# Interface mutations in a minibinder against nucleoid-associated protein UY92_C0014G0096

Target, the bacterial nucleoid-associated protein UY92_C0014G0096: MFNKLKQFKDLRDQAKELQSKLAEETVTVKTAGDKVILTLDGNLTLTALAIDDDLLSPDKKTKLQEAIKEAHADALKKIQRIMAMKMKEMGGLPNIPGLS

Starting binder, 85 residues: SLRKALKLFLKKAEKLQEVLKKKEAPTLEEMVMIAKTIILVGESLDEYERIKEEEGLSEEEEEALEEDFGKMASIIDFFIDHVNQ

A model of the two together, with the target as the first chain:
């Protein structure tokens, strides 16, 4: 059990490093005539959302909702493509020490 | 509770393991999930150590948790091997 506990702590540190590396990649997309701007990172975290005041009235609710959904879907496609290209450039994911 | 949380993590890890057995490489979403799972297990280990030290556990409770951590360790070893292919 003691050796497994140490292995888990080392693996946690490596997983946090992977998260940090994924967070270095971002994509920003614009919808609704650039009135919705959305940024997603490689951990699939929404890191920024900007909405033009023109979309903040009750009669614009459906347009805003659809613009955000469209931007998110577009950002997901783009970040996945970027990460596939990035993995190809790096020759795969980083080695995890303690397993080699 | 720690035991309930660990059971939930184990269930999710087993489902992801089954998905990955059918594939040569994880998707970005699966890589993100692997990282999150490893981190959550590490936090669960910290909480386990705290509970043992500060509150105490019966031998039965400790054995049950260590069994579940053992299962999780095996799945995490699989994730690491699969990712490093």
């Amino acid at each position: 059990m003691f050796n497994k506990l140490k292995q888990f702590k080392d693996l946690r540190d490596q997983a946090k490093e992977l998260q940090s590396k994924l967070a270095e990649e971002t994509v920003t997309v614009k919808t609704a005539g650039d009135k919705v701007i959305l940024t997603l990172d490689g951990n699939l975290t929404l890191t920024a959302l900007a909405i033009d005041d023109d979309l903040l009235s009750p009669d614009k609710k459906t347009k805003l909702q659809e613009a955000i959904k469209e931007a998110h879907a577009d950002a997901l496609k783009k970040i996945q493509r970027i990460m596939a290209m990035k993995m190809k450039e790096m020759g795969g994911l980083p080695n995890i020490p303690g397993l080699s | 509770s720690l035991r309930k949380a660990l059971k939930l993590f184990l269930k999710k890890a087993e489902k992801l393991q089954e998905v990955l057995k059918k594939k040569e490489a994880p998707t970005l979403e699966e890589m993100v999930m692997i990282a999150k799972t490893i981190i959550l297990v590490g936090e669960s280990l910290d909480e386990y150590e705290r509970i043992k030290e500060e509150e105490g556990l019966s031998e039965e409770e400790e054995e049950a948790l260590e069994e579940d951590f053992g299962k999780m360790a095996s799945i995490i070893d699989f994730f690491i091997d699969h990712v490093n292919q």

In the starting model, binder helices 2 and 3 lie against the target's N-terminal helix, which presents nonpolar L5, F8, L11 and A15 among basic K4, K9, R12 and K16. The site also takes in target loop residues N43 and L44, a helical stretch from I79 to M87, and L93 and I96 in the C-terminal tail. All structures and outcomes here are computational predictions, untested by experiment.

Each design is compared with the parent sequence, the best one up to that point. Mutations always refer to the binder.

## Helix 2 and the target's helices

The first design carries M31F, at a helix 2 position where methionine rests against target M87 and L93. Predicted binding strength seems level with that of the parent sequence, which is retained. The phenylalanine keeps M87 and exchanges L93 for target L18 and G92, so the ring appears to trade contacts without a net gain.

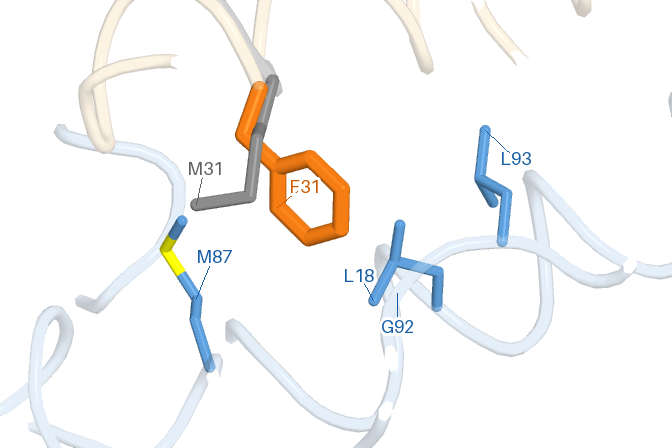
M31F near target L18, M87, G92 and L93, with the old side chain in gray, the new one in orange and target residues in blue. Throughout, dashed lines are the polar contacts of just the one model drawn; the text counts only contacts that most of the models share.

Binder D46, further along helix 2, forms a salt bridge with target R12. Incorporating D46E is not expected to alter affinity, and the aspartate stays. Glutamate preserves the bridge, although the pose shifts and binder L28 loses target I79. The position seems to accept an acid of either length.

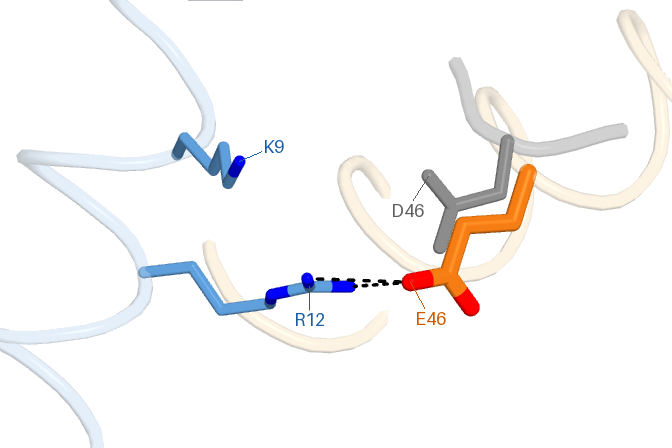
D46E beside target K9 and R12.

I38M replaces a helix 2 isoleucine that packs against target L11 and A15. With this mutation in place, the modelled binder holds the target more loosely, so it is discarded. Methionine touches the same residues, while binder F69 gains target F8 and binder I76 gains target L11. These contacts do not explain the decline.

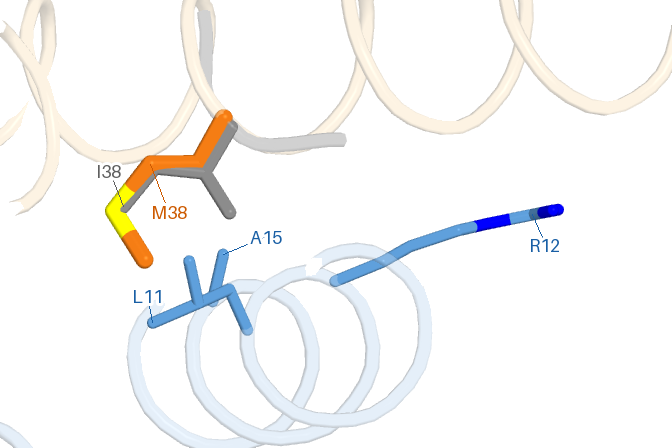
I38M with target L11, R12 and A15.

E43D shortens a helix 2 glutamate that only grazes target R12. The variant's predicted grip on the target tightens, and it becomes the parent sequence. The aspartate forms a salt bridge with R12, while binder L28 loses target I79. Since the charge is unchanged, the gain probably comes from geometry, with the shorter side chain holding its carboxylate where the arginine can pair with it.

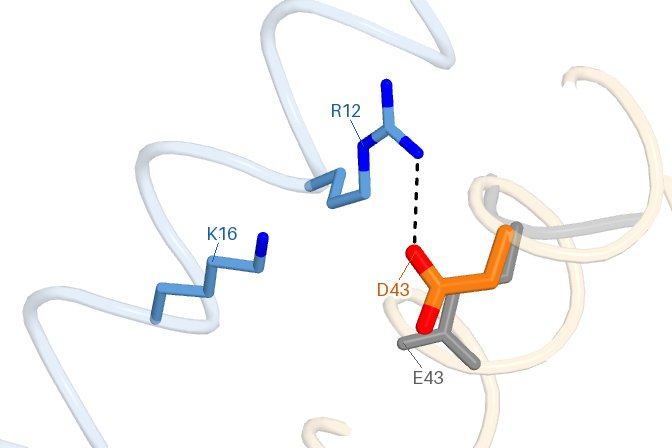
E43D near target R12 and K16.

## Nonpolar packing along the binder helices

The next design combines L28M, I38V and I76L. In helix 2, L28 contacts target Q80 and M83, and I38 contacts target L11, R12 and A15; in helix 3, I76 lies against target F8. When these mutations are introduced, the modelled complex is weaker, and none is kept. M28 loses Q80, V38 loses R12 and L76 stays on F8, while binder F69 picks up target L5. Thinner packing may be responsible, but no single mutation can be blamed.

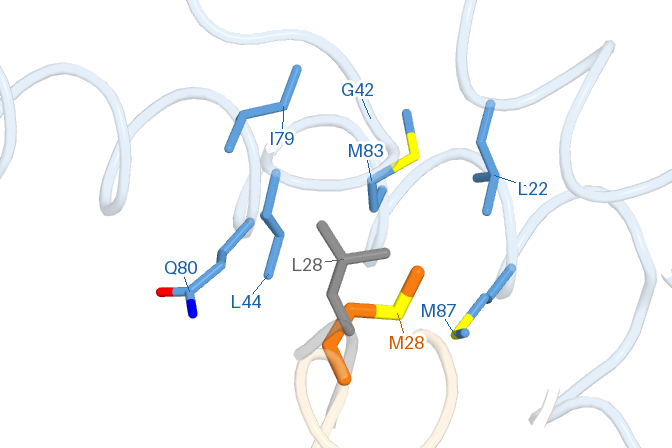
L28M among target L22, L44, I79, Q80, M83 and M87.

Binder V32 in helix 2 sits against the target loop at N43. According to the prediction, the binder with V32L should bind less avidly than the parent sequence, so valine remains. Leucine keeps N43 and also reaches target L44. The added contact brings no benefit, possibly because a larger side chain fits this loop less comfortably.

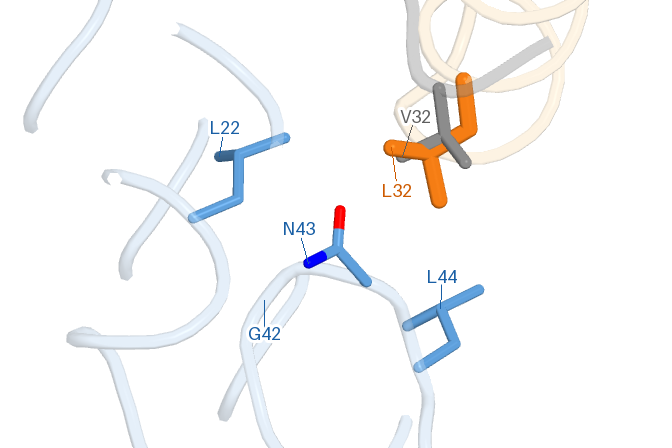
V32L beside target L22, G42, N43 and L44.

I38T places a small polar residue where isoleucine meets target L11, R12 and A15. Computed binding strength is about equal to that of the parent sequence, which stands. Threonine still packs on L11 and A15. Elsewhere, binder V32 gains target L44, and the salt bridge from binder D77 to target K4 disappears. Isoleucine's full nonpolar bulk thus appears dispensable here.

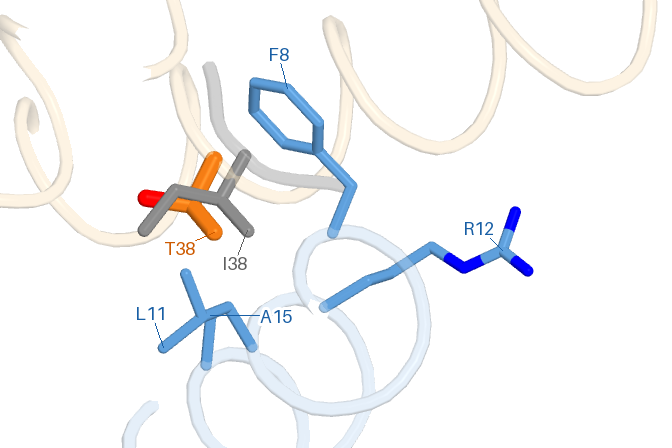
I38T with target F8, L11, R12 and A15.

Binder I39, the neighbouring residue, spreads across target R12, A15, K16 and Q19. Incorporating I39E is predicted to reduce affinity sharply, and the design is rejected. Glutamate hydrogen-bonds to Q19 but gives up the packing, and the pose shifts. Binder A35 gains target Q19 and binder D77 hydrogen-bonds to target Q7, while the salt bridges from binder D46 to target K9 and from D77 to target K4 break. Despite the nearby positive charges, this spot probably needs a nonpolar group to cover A15 and the aliphatic stems of the surrounding side chains.

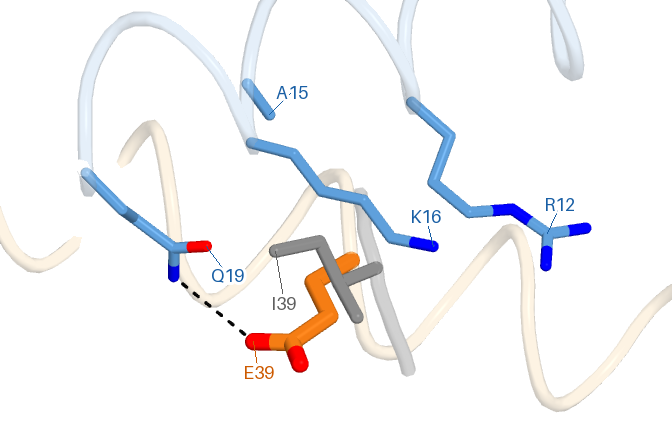
I39E facing target R12, A15, K16 and Q19.

I38Q substitutes a longer polar side chain for the isoleucine on target L11, R12 and A15. With glutamine in place, the binder is expected to bind much as before, and the parent sequence is unchanged. Q38 only brushes those residues and target I96. As with threonine, the result suggests that isoleucine's packing here contributes little overall.

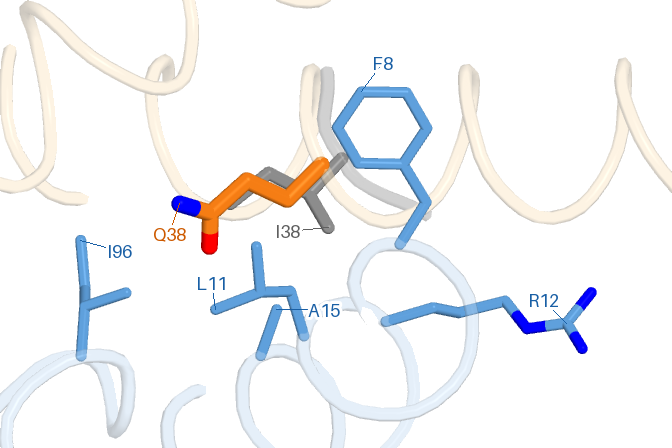
I38Q near target F8, L11, R12, A15 and I96.

E29I, V32R and V41Y together alter helix 2, where E29 touches target L44, V32 touches target N43 and V41 touches target F8. The modelled grip on the target loosens greatly, and the set is dropped. I29 leaves L44 and just skims target Q80, whereas R32 and Y41 keep their partners. The pose shifts, and binder D77 loses its salt bridge to target K4. The bulkier residues at 32 and 41 may push the helix out of place, though the individual effects cannot be separated.

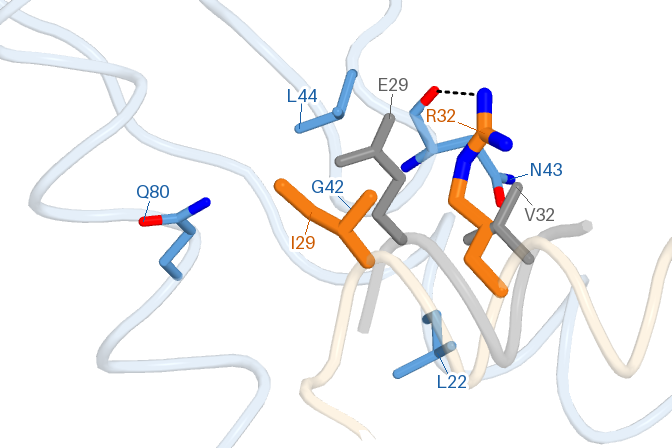
V32R and E29I near target L22, N43, L44 and Q80.

## Around binder positions 31 and 38

In the current parent sequence, binder M31 makes only glancing contact with target L93. When M31I is introduced, the predicted complex is tighter, and the mutation is carried forward. Isoleucine packs against both target M87 and L93. Its compact, branched shape may sit against this pair more steadily than flexible methionine or the flat phenylalanine ring tried earlier.

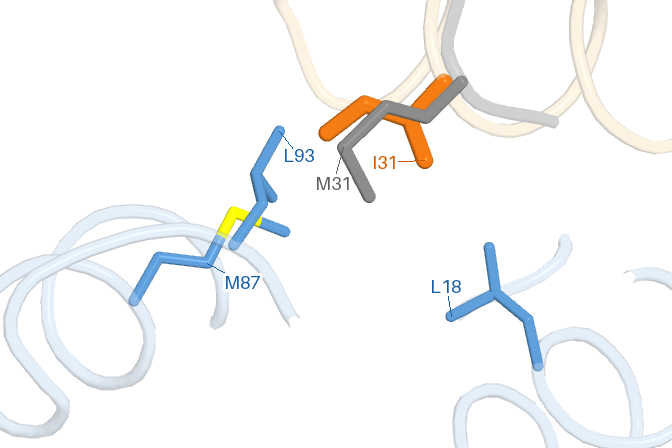
M31I with target L18, M87 and L93.

Another design joins E30D and I38H in helix 2 with H82Y in helix 3. Neither E30 nor H82 has a persistent target contact, and I38 rests on target L11 and A15 in this parent's model. The binder with these mutations should, by prediction, bind more avidly, and it becomes the parent sequence. D30 and Y82 likewise make no lasting contact, while H38 keeps L11 and reaches target P97. Binder A35 now meets target A15, binder V83 meets target I96, and binder N84 hydrogen-bonds to the backbone of target S100. Closer engagement of the target's tail is a plausible cause, although this design alone cannot assign credit.

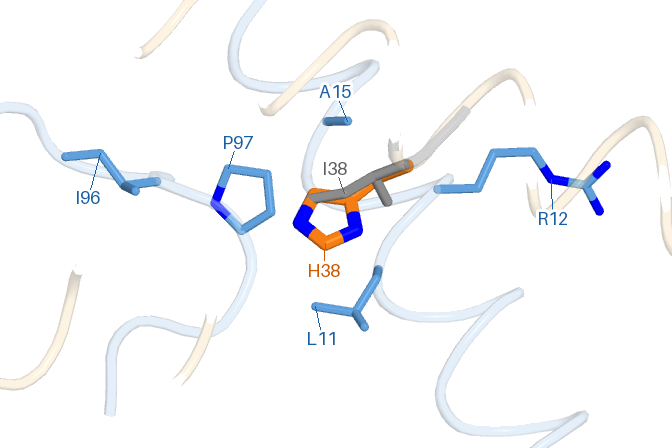
I38H among target L11, R12, A15, I96 and P97.

H38I reverts only the histidine that contacts target L11 and P97, leaving D30 and Y82 in place. Predicted binding strength seems lower than for the parent sequence, so histidine is retained. Isoleucine returns to L11 and A15 without reaching P97. Binder I80 gains target L99, but binder A35 loses A15, and binder N84 loses its hydrogen bonds to target S100 and the G98 backbone. The comparison isolates a benefit of H38 in this background. Its ring probably helps position the tail through P97, a contact seen with none of the other residues tried here.

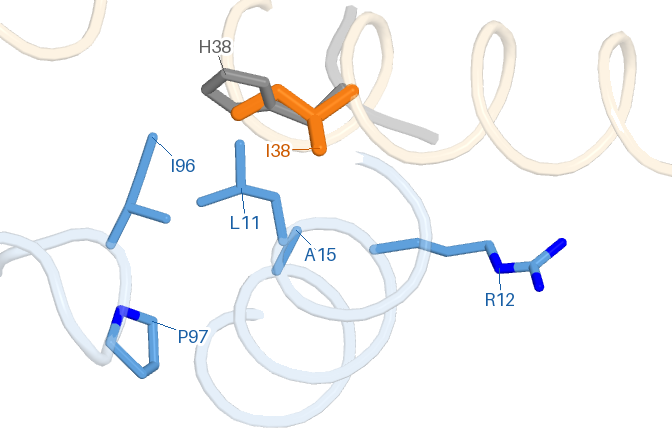
H38I with target L11, R12, A15, I96 and P97.

## The periphery and the main contact face

L8F lies in binder helix 1, where the leucine has no stable contact with the target. Incorporating it is not predicted to change affinity, and it is not taken forward. The new phenylalanine makes no stable contact either, consistent with a position outside the interface.

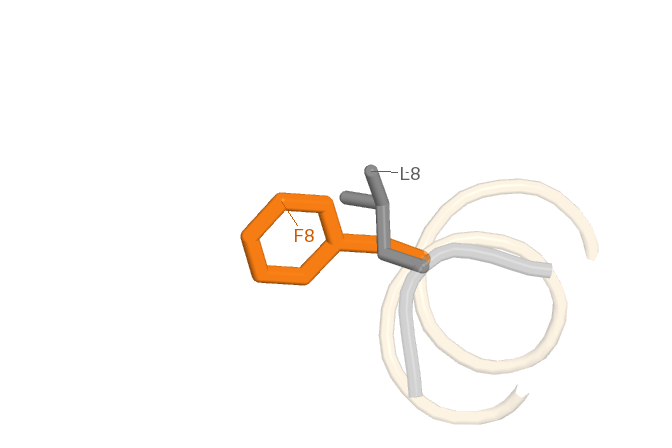
L8F, with no target residue near enough to be drawn.

D46R reverses the charge of an aspartate that now forms salt bridges with target K9 and R12. With arginine in place, the binder is predicted to bind far more loosely, and D46 is kept. The variant has no reliable bound pose, so its contacts cannot be described. Lost salt bridges and repulsion from K9 and R12 are the likely causes, in keeping with the earlier tolerance of glutamate.

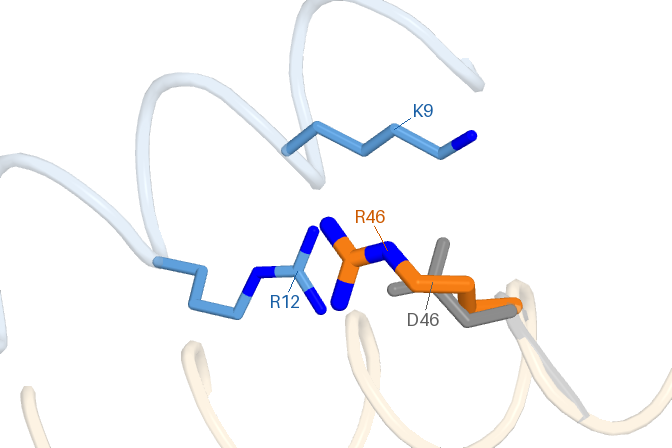
D46R laid onto the parent's pose, beside target K9 and R12.

L40A trims a helix 2 leucine that makes no sustained target contact. The computed grip neither tightens nor loosens, and the parent sequence stands. Alanine also stays clear of the target, suggesting that this side chain matters little to the interface despite its neighbours' involvement.

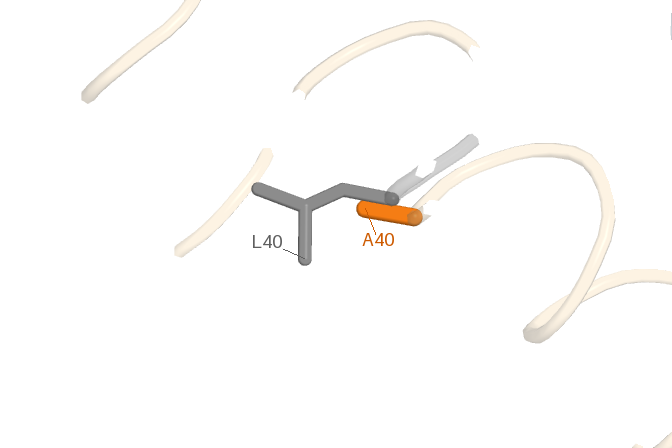
L40A, with no target residue within drawing range.

I31L, A35L and I76L place leucines where I31 packs on target M87 and L93, A35 on target A15, and I76 on target F8. When they are introduced, the predicted complex is much weaker, and all are discarded. L31 loses steady contact with the target, L35 extends from A15 to target L18 and Q19, and L76 remains on F8. Binder D43 gains a salt bridge with target K16, but binder I39 loses target R12 and binder N84 loses a hydrogen bond to target S100. Extra bulk at 35 may crowd the interface, or leucine may fit poorly at 31 or 76; none is tested alone.

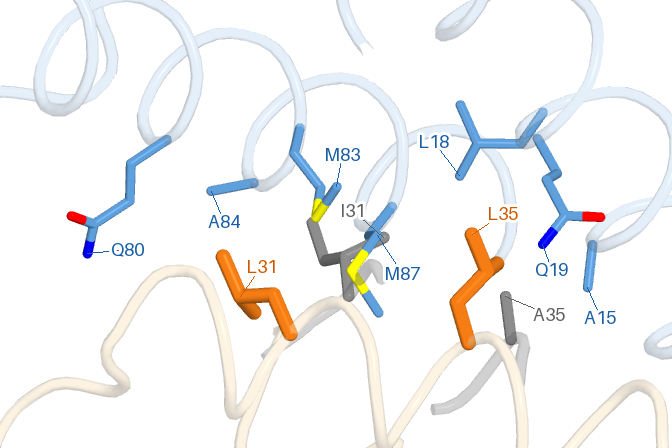
A35L and I31L near target A15, L18, Q19, M83 and M87.

## The resulting interface

The best design overall carries E30D, M31I, I38H, E43D and H82Y. It is predicted to bind far better than the starting binder, and its interface is modelled with confidence.

Final sequence: SLRKALKLFLKKAEKLQEVLKKKEAPTLEDIVMIAKTHILVGDSLDEYERIKEEEGLSEEEEEALEEDFGKMASIIDFFIDYVNQ

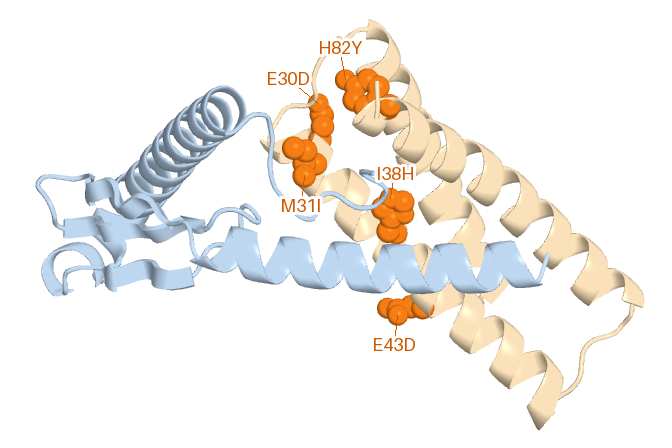
The final complex, with the target in pale blue, the binder in pale orange and side chains that differ from the start as orange spheres.

The predictions favor a binder that meets the target's N-terminal helix with both acidic and nonpolar side chains. Binder D43, D46 and E49 pair with target K9 and R12, and binder D77 with target K4. Aspartate is preferred to glutamate at 43, while either serves at 46. Binder I39 supplies nonpolar cover around target A15. Binder V41, L45, A73 and I76 surround target F8, and binder I80 meets target L11, although these contacts are not tested individually.

Toward the target's C-terminal end, the models favor isoleucine at binder position 31, against M87 and L93, and histidine at 38, against L11 and P97. Binder V83 and N84 add packing and hydrogen bonds along the tail, and binder L28 packs on target L22, Q80 and M83. Changes at binder positions 8 and 40 make little predicted difference.

The models argue most strongly against a positive charge at binder position 46 and an acid at 39, and also against methionine at 38 and leucine in place of the smaller V32. Larger residues at 35 and 41, and leucine at 31 or 76, are suspect only as parts of unfavorable combinations.